# Edits to a minibinder against a HEPN domain-containing protein

The surface covered by the binder comprised a strand near the target's N terminus, neighbouring helices and the adjoining loops. The target was a HEPN domain-containing protein from the Bacteroidota/Chlorobiota group, or possibly one domain of it, and the binder had 66 residues. All structures and binding effects described here were computed predictions, not measurements.

Target sequence: MAERTPPLFLVCPKRPQARHRPVSQTNDSAPQLIELSRESIEAARDNVNLEHWRAAYNRLYYACFYAAKALLEAHGYTAETHSGVKTLLSKHFIRSGTHFIRSGTIDPELGAFYTDVMEARLESDCDASFDPDPAQLRAWVPKAEAFIDRIVDLLDNPSS

Starting binder: RRRRRFRPGFLNVLGRSFEAVIYENSRGEWVLVARPDDDSDAPVTAEQQRELYLRMRARFLAWRAQ

This is the structural model for those sequences.
Amino acid sequence: MAERTPPLFLVCPKRPQARHRPVSQTNDSAPQLIELSRESIEAARDNVNLEHWRAAYNRLYYACFYAAKALLEAHGYTAETHSGVKTLLSKHFIRSGTHFIRSGTIDPELGAFYTDVMEARLESDCDASFDPDPAQLRAWVPKAEAFIDRIVDLLDNPSS
Amino acid sequence: RRRRRFRPGFLNVLGRSFEAVIYENSRGEWVLVARPDDDSDAPVTAEQQRELYLRMRARFLAWRAQ
């Protein structure tokens, strides 16, 4: 009887590094989180241009994550985990097919994009054999910009 | 070429949340990847790793049996 190759198992701890990035976790207001988001998208673009693919995946995700967290913070939601941010974003701000009028929401395409970039960050950070896709990264920069811009628009123009 | 994926979602193991993805790499091997869902510096314990593996493998095998 032929044996299937068992799956590879990778557990990727967050690097047990010094707390040299606690600033992103402390005193973060919605405006500060948007600033971090803008810095992250600029870094993502630079990493794509330098062909630093894994860093680009990482920065793309955090650009979207900080923007999503800013939106949540501005509406009184608190999330301390990556899954918490995604869950609250999806629950409260991603347009569902059940609403007749869609004011103050984000298109489901951008929600699906957030999930895709979240998973790609996990793969690129944790799997040394991960194969970057430069064409995907080039397409994802403007999509991340669109995601961030939609959130900034929501923050600047709160729904009535 | 699109890589195939199975998404087990988020996993709570021994009081800690983990992100997870299961995908087929370019060599046709399935990879189970998990990572703490928080930004804590706390290391992943051996018990957490064991339970993560068992749950992810079980969900993956059940999915493939469909």
């Amino acid at each position: 009887m032929a044996e299937r190759t068992p799956p590879l198992f990778l557990v990727c701890p967050k690097r047990p590094q010094a707390r040299h990035r606690p600033v992103s976790q402390t005193n973060d207001s919605a405006p500060q989180l948007i600033e971090l988001s803008r810095e992250s998208i600029e870094a993502a673009r630079d990493n794509v241009n330098l062909e630093h693919w894994r860093a680009a995946y990482n920065r793309l995700y955090y650009a979207c994550f900080y923007a999503a967290k800013a939106l949540l913070e501005a509406h009184g939601y608190t999330a301390e985990t990556h899954s918490g941010v995604k869950t609250l974003l999806s629950k409260h701000f991603i347009r569902s097919g059940t609403h007749f009028i869609r004011s103050g929401t984000i298109d489901p395409e951008l929600g699906a994009f957030y999930t895709d970039v979240m998973e790609a960050r996990l793969e690129s950070d944790c799997d040394a054999s991960f194969d970057p896709d430069p064409a995907q990264l080039r397409a994802w920069v403007p999509k991340a910009e669109a995601f961030i811009d939609r959130i900034v628009d929501l923050l600047d123009n709160p729904s009535s | 070429r699109r890589r195939r994926r199975f998404r087990p979602g988020f996993l709570n193991v021994l009081g800690r949340s983990f992100e997870a993805v299961i995908y087929e790499n370019s060599r046709g091997e399935w990879v189970l990847v998990a990572r703490p869902d928080d930004d804590s510096d706390a290391p992943v314990t051996a018990e957490q790793q064991r339970e993560l593996y068992l749950r992810m493998r079980a969900r993956f095998l059940a999915w493939r049996a469909q």

In the starting model, the binder's fourth strand paired with target L8, L10 and C12 through backbone hydrogen bonds. Each round edited the running best and was compared with it.

## Round 1: D38→S

D38→S was evaluated for its effect on binding, and the prediction was neutral. In its binder loop, D38 had only grazed target E80 and T81, and serine grazed T81 alone. The aspartate apparently contributed little. The starting design remained the running best.

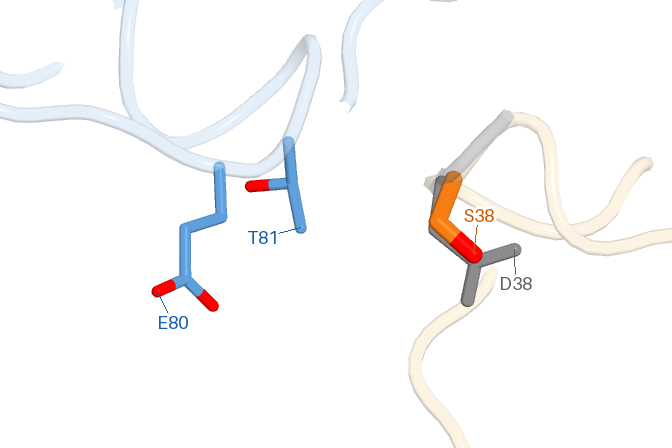
D38→S beside target E80 and T81, with the old side chain in gray, the new one in orange and target residues in blue. The close-ups each come from a single predicted structure, whose polar contacts are dashed; the discussion ignores those that don't recur across predictions.

## Round 2: R7→K and V21→S

The binder was altered by R7→K and V21→S, and its predicted grip tightened. Loop residue R7 had formed salt bridges with target D116 and E119, whereas lysine made no steady contact. On the third strand, V21 had rested against target L122; serine instead hydrogen-bonded to target E119 and E123. A small hydroxyl group plausibly suited this acidic helix face, although neither edit was tested alone. Both were carried forward.

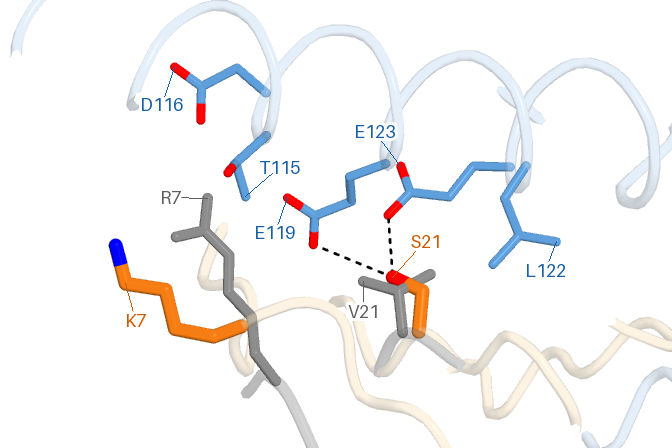
V21→S and R7→K with target D116, E119, L122 and E123.

## Round 3: W30→M and R64→E

Given W30→M and R64→E, the binder was expected to bind no differently. On the fourth strand, methionine preserved tryptophan's contact with target P7 and its backbone bond to L8, which needs no particular side chain. In the binder's helix, E64 replaced a like-charge approach to target R4 with a salt bridge, yet the pair brought no net gain. Neither edit was kept.

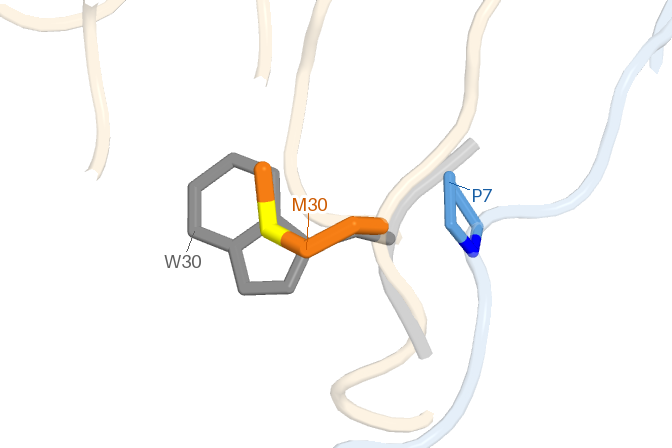
W30→M next to target P7.

## Round 4: R35→Y

In the presence of R35→Y, predicted binding appeared diminished. R35, on the fourth strand, had lain against target C12, L122 and C126 and formed a salt bridge with D125, despite the nearby positive charge of R121. Tyrosine retained the packing and hydrogen-bonded to R121 but lost the bridge. This site, bordered by both charges, may have preferred a flexible, charged side chain to a neutral ring. Arginine was retained.

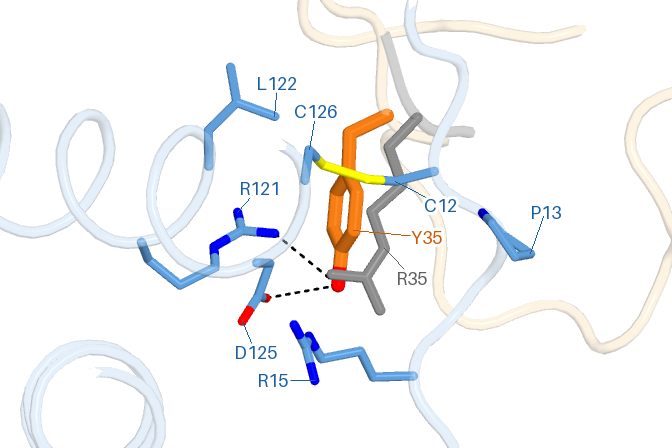
R35→Y among target C12, R121, L122, D125 and C126.

## Round 5: R5→K and F60→L

The variant with R5→K and F60→L was predicted to bind about as well as the running best. On the first strand, lysine maintained arginine's salt bridges to target E119 and E123. In the helix, leucine met target P7 as phenylalanine had. Both edits conserved the local chemistry, and neither was adopted.

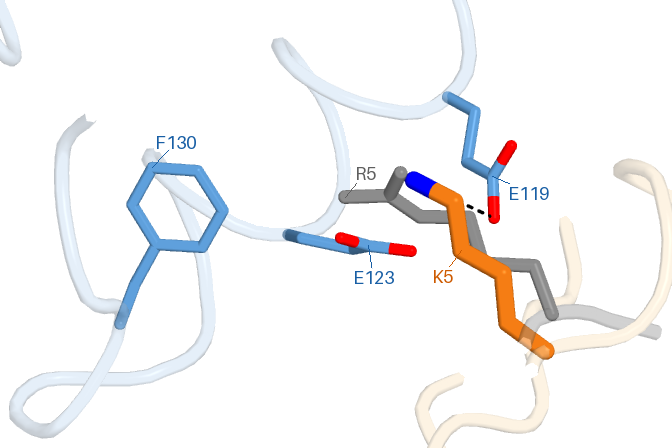
R5→K facing target E119, E123 and F130.

## Round 6: R5→I and F10→V

When R5→I and F10→V were assessed together, the computed effect on binding was favorable. Isoleucine gave up the salt bridges to target E119 and E123, barely reaching either. On the second strand, F10 had contacted target S83, K86 and M118, while valine only brushed S83. Binder E19 gained packing against target M118.

These mostly lost contacts did not explain the improvement. Both new residues are β-branched and may have stabilized the binder's strands. The pair entered the running best.

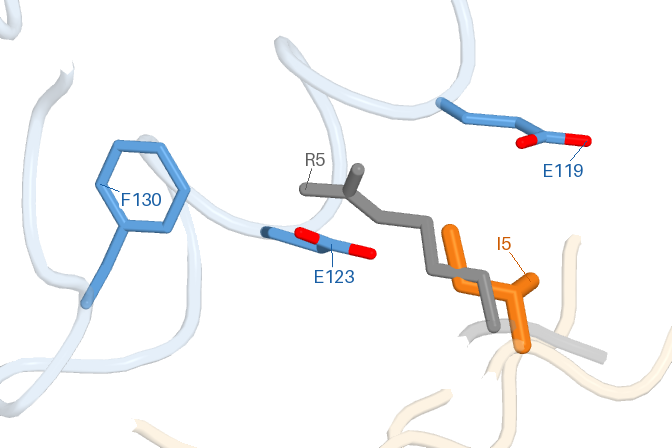
R5→I near target E119, E123 and F130.

## Round 7: S17→T and D37→L

Introducing S17→T and D37→L greatly loosened the predicted grip. The variant could not be placed on the target with confidence, so its contacts were unknown. S17, on the third strand, had barely met target T81. Loop residue D37, by contrast, had hydrogen-bonded to target T81 and S83 and to the backbone of H82 and S83. Leucine's side chain cannot accept hydrogen bonds, making it the likelier cause, although S17→T was not excluded. Both edits were discarded.

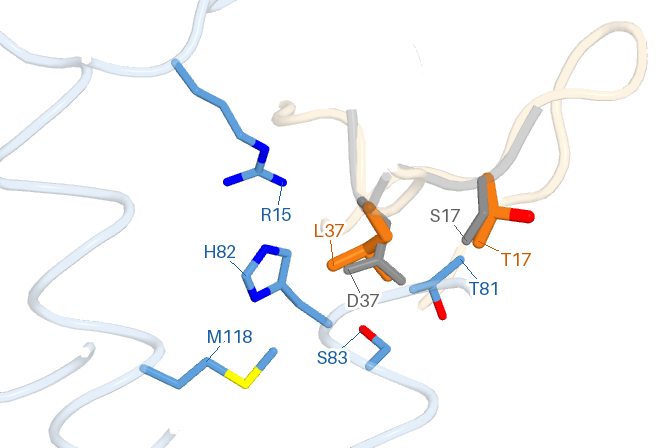
D37→L and S17→T, laid onto the earlier design's pose, with target T81, H82 and S83.

## Round 8: S21→V and Y23→R

With S21→V and Y23→R, the binder was expected to bind far worse. Valine restored the contact with target L122, which serine had only skimmed. Further along the third strand, Y23 had lain against target E123 and D127 and hydrogen-bonded to D127. Arginine formed salt bridges with both but no longer packed against D127, and binder V33 lost contact with target L10. The ring's fit may have mattered more than charge pairing, though the reversion at position 21 could also have contributed. The running best stood.

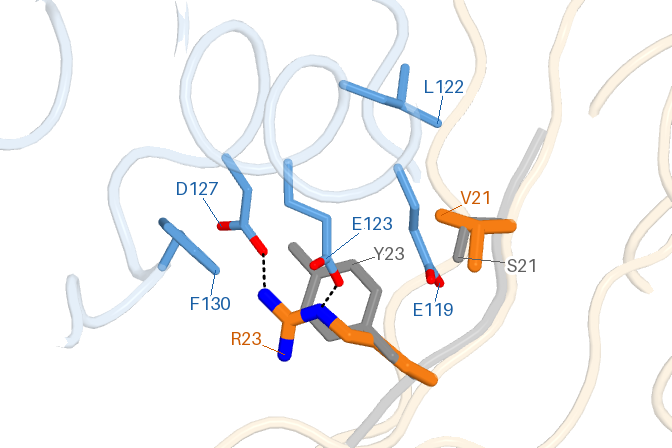
Y23→R and S21→V along target E119, L122, E123 and D127.

## Round 9: K7→R and E29→D

Under K7→R and E29→D, modelled binding appeared unaffected. Lysine had only lightly touched target E119, and arginine recovered the salt bridges to D116 and E119. On the fourth strand, aspartate contacted target L8 as glutamate had. The restored bridges gave no evident benefit, perhaps because exposed ion pairs compete with water. Neither edit was carried forward.

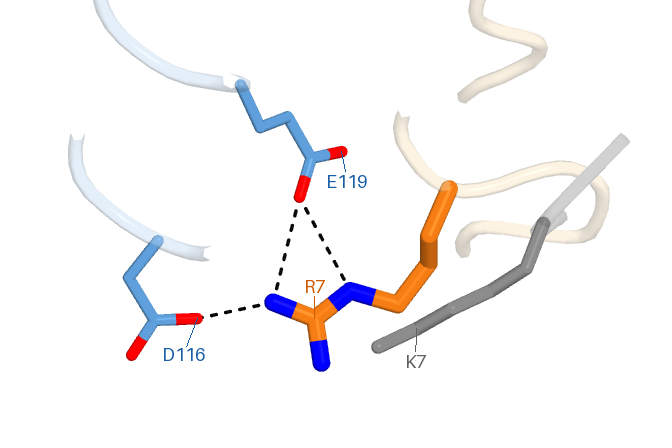
K7→R opposite target D116 and E119.

## Round 10: R27→Y

The result for R27→Y was essentially unchanged predicted binding. R27, in a binder loop, had no stable target contact, whereas tyrosine reached target S129. Binder D39 meanwhile lost contacts with target P22 and V23. The added contact was probably too peripheral to matter, and the edit was set aside.

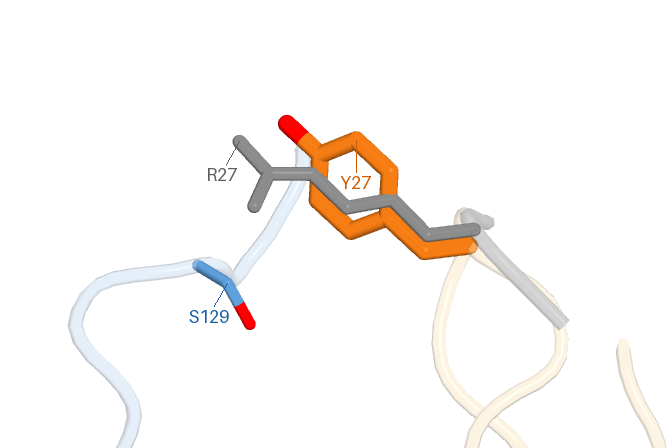
R27→Y beside target S129.

## Round 11: L32→I and V44→I

L32→I and V44→I were evaluated jointly, and the prediction for binding was strongly unfavorable. On the fourth strand, I32 kept leucine's packing with target P7 and F9 and its backbone bonds to L8 and L10. Loop residue 44 still met target V11. Elsewhere, binder V31 lost contact with target L8, E19 with M118, and D39 with the V23 backbone.

Contacts at the edited positions did not account for so large a decline. Altered branching or added bulk may have disturbed the fit around the paired strands. Both edits were dropped.

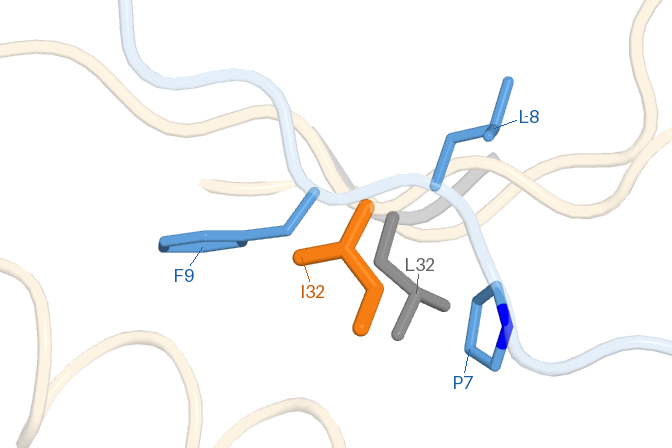
L32→I against target P7, L8 and F9.

## Round 12: D37→E and D38→E

Lengthening two loop residues by D37→E and D38→E loosened the computed grip. E37 still hydrogen-bonded to target S83 but lost aspartate's bonds to T81 and the H82 backbone. Position 38 remained marginal, grazing target K14 instead of V23 and E80, and binder D39 lost its hold on target V23. Since position 38 had tolerated serine, the extra methylene at 37 was the likelier problem, suggesting that reach mattered as well as charge. The aspartates were retained.

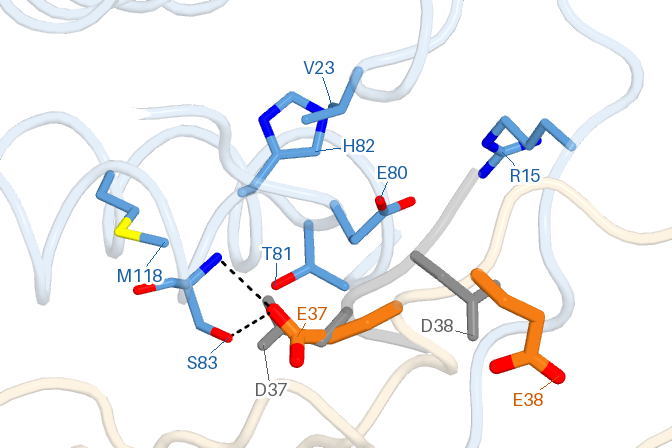
D37→E and D38→E near target V23, E80, T81, H82 and S83.

## Round 13: F6→R

Given F6→R, the binder was predicted to bind much as before. Neither residue made a lasting target contact from this first-strand position, which probably explained the tolerance of so different a side chain. The running best was unchanged.

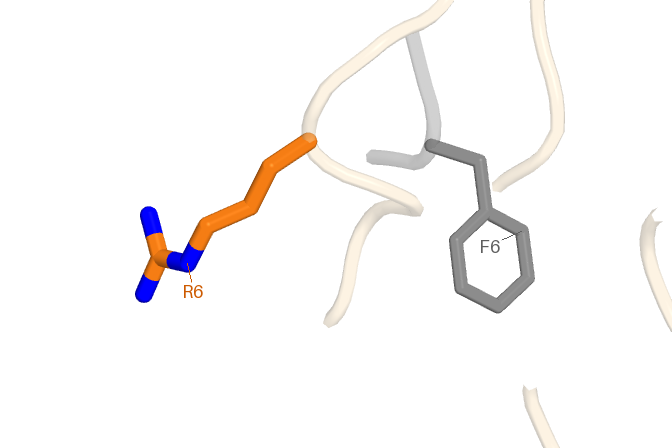
F6→R, with the old binder laid onto the new pose and no target residue close enough to be drawn.

## Round 14: A20→E and R35→E

In the presence of A20→E and R35→E, predicted binding appeared about the same. On the third strand, A20 had just touched target L122, and glutamate made no steady contact. E35 gave up the bridge to target D125 and packing with C12 and C126, but kept L122 and formed salt bridges with R15 and R121. Binder E19 switched its own bridge from target R121 to R15. New partners seemed to compensate for the charge reversal, consistent with a site that accepted either charge. The edits were not kept.

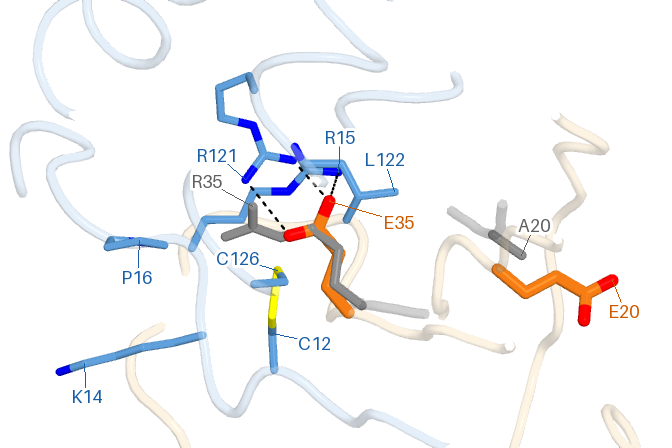
R35→E and A20→E with target C12, R15, R121, L122 and C126.

## Round 15: D38→Y and D39→N

The variant bearing D38→Y and D39→N was predicted to bind worse. Y38 gained packing against target T81, where aspartate had made only glancing contacts nearby. D39 had touched target P22 and V23 and hydrogen-bonded to H82 and the V23 backbone, and asparagine sustained none of these contacts. The carboxylate may have anchored this loop, although the bulky tyrosine could also have displaced it. Neither edit was adopted.

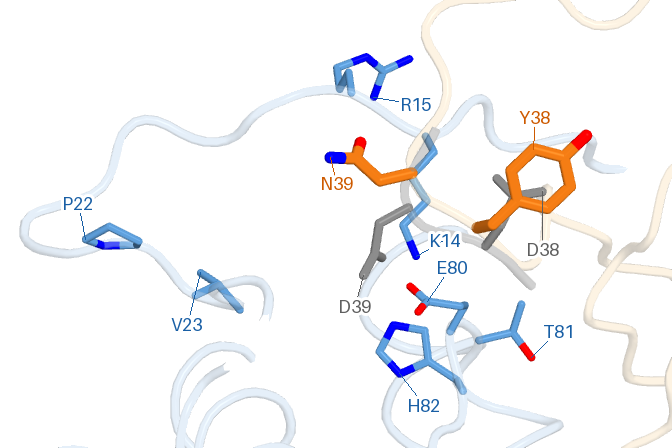
D39→N and D38→Y with target P22, V23, E80, T81 and H82.

## Round 16: R64→I

R64→I was assessed alone, and its predicted effect on binding was favorable. Neither side chain held a steady target contact from this site near the end of the binder's helix, and the only gain was binder I5 packing against target E119. Direct contacts therefore left the improvement unexplained. Removing a positive charge near target R4 was unlikely to be the whole reason, since the earlier variant containing E64 had been neutral. The edit joined the running best.

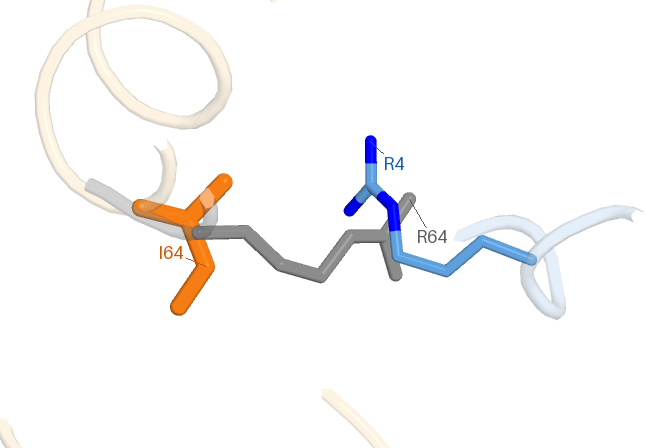
R64→I in the vicinity of target R4.

## Round 17: A34→N and I64→K

The binder was modified by A34→N and I64→K, and its modelled grip became much looser. A34, on the fourth strand, had formed backbone bonds with target L10 and C12. Asparagine lost both, and the pose shifted, with binder W30 and V31 leaving target P7 and L8. K64, unlike isoleucine, grazed target P6. The larger side chain at 34 plausibly disrupted strand pairing, though losing I64 may have added to the cost. Both edits were discarded.

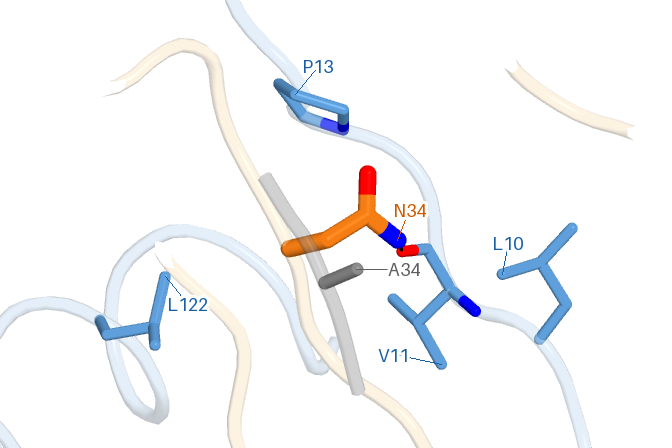
A34→N with target L10, V11, P13 and L122.

## Round 18: S21→D and D39→F

With S21→D and D39→F, the binder was expected to bind worse. D21 exchanged serine's hydrogen bond to target E119 for a like-charge approach to E123. F39 packed against target F65, E80, T81 and H82 but forfeited the hydrogen bonds to H82 and the V23 backbone, and binder D37 lost its bond to target T81. Repulsion, a disturbed polar loop, or both could have been responsible. Neither edit was kept.

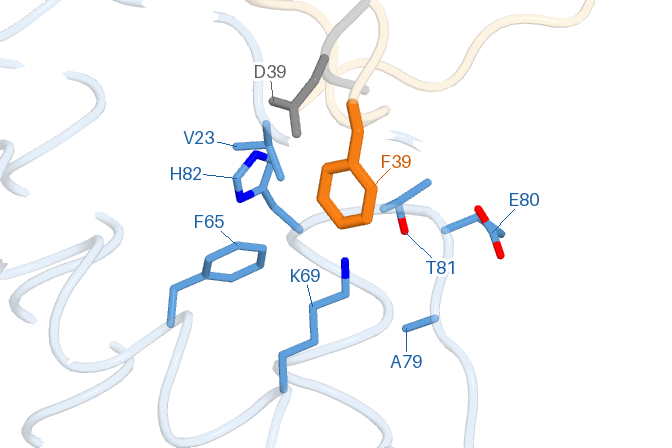
D39→F among target V23, F65, E80, T81 and H82.

## The final design and what the target favored

The overall best was the round 16 design, carrying R5→I, R7→K, F10→V, V21→S and R64→I. It was predicted to bind far better than the starting binder, and its interface was modelled with confidence.

Final binder: RRRRIFKPGVLNVLGRSFEASIYENSRGEWVLVARPDDDSDAPVTAEQQRELYLRMRARFLAWIAQ

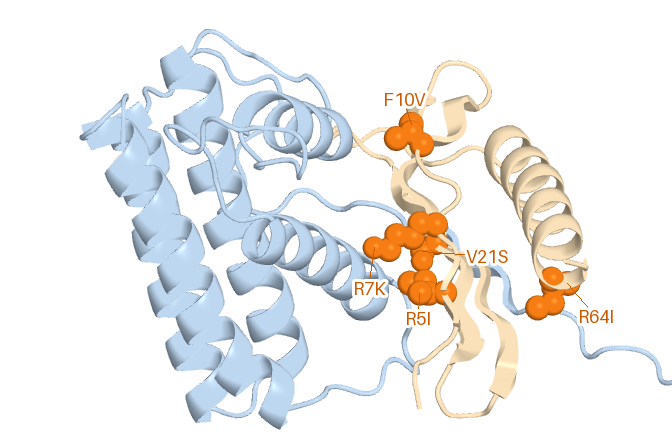
The whole final complex, with the target in pale blue, the binder in pale orange and side chains that differ from the start as orange spheres.

The predictions favored an intact pairing of binder residues 30–34 with target L8–C12, supported by hydrophobic packing from V31, L32 and V33 and, from the binder's helix, L52, Y53 and F60. Variants that replaced L32 or enlarged A34 fared far worse, each alongside a second edit. At target T81–S83 and V23, they favored short, acidic hydrogen-bond acceptors at binder positions 37 and 39; variants with longer, neutral or hydrophobic replacements all declined.

Along the target's acidic helix face, the favored combination was a small, uncharged hydroxyl at binder position 21 and tyrosine at 23, while extra salt bridges brought no reliable gain. Binder position 35 suited a flexible, charged residue better than tyrosine, and position 64 favored isoleucine over arginine for reasons that remained unclear. Above all, the predictions argued against disturbing the paired strand or the aspartate loop, even with seemingly conservative edits.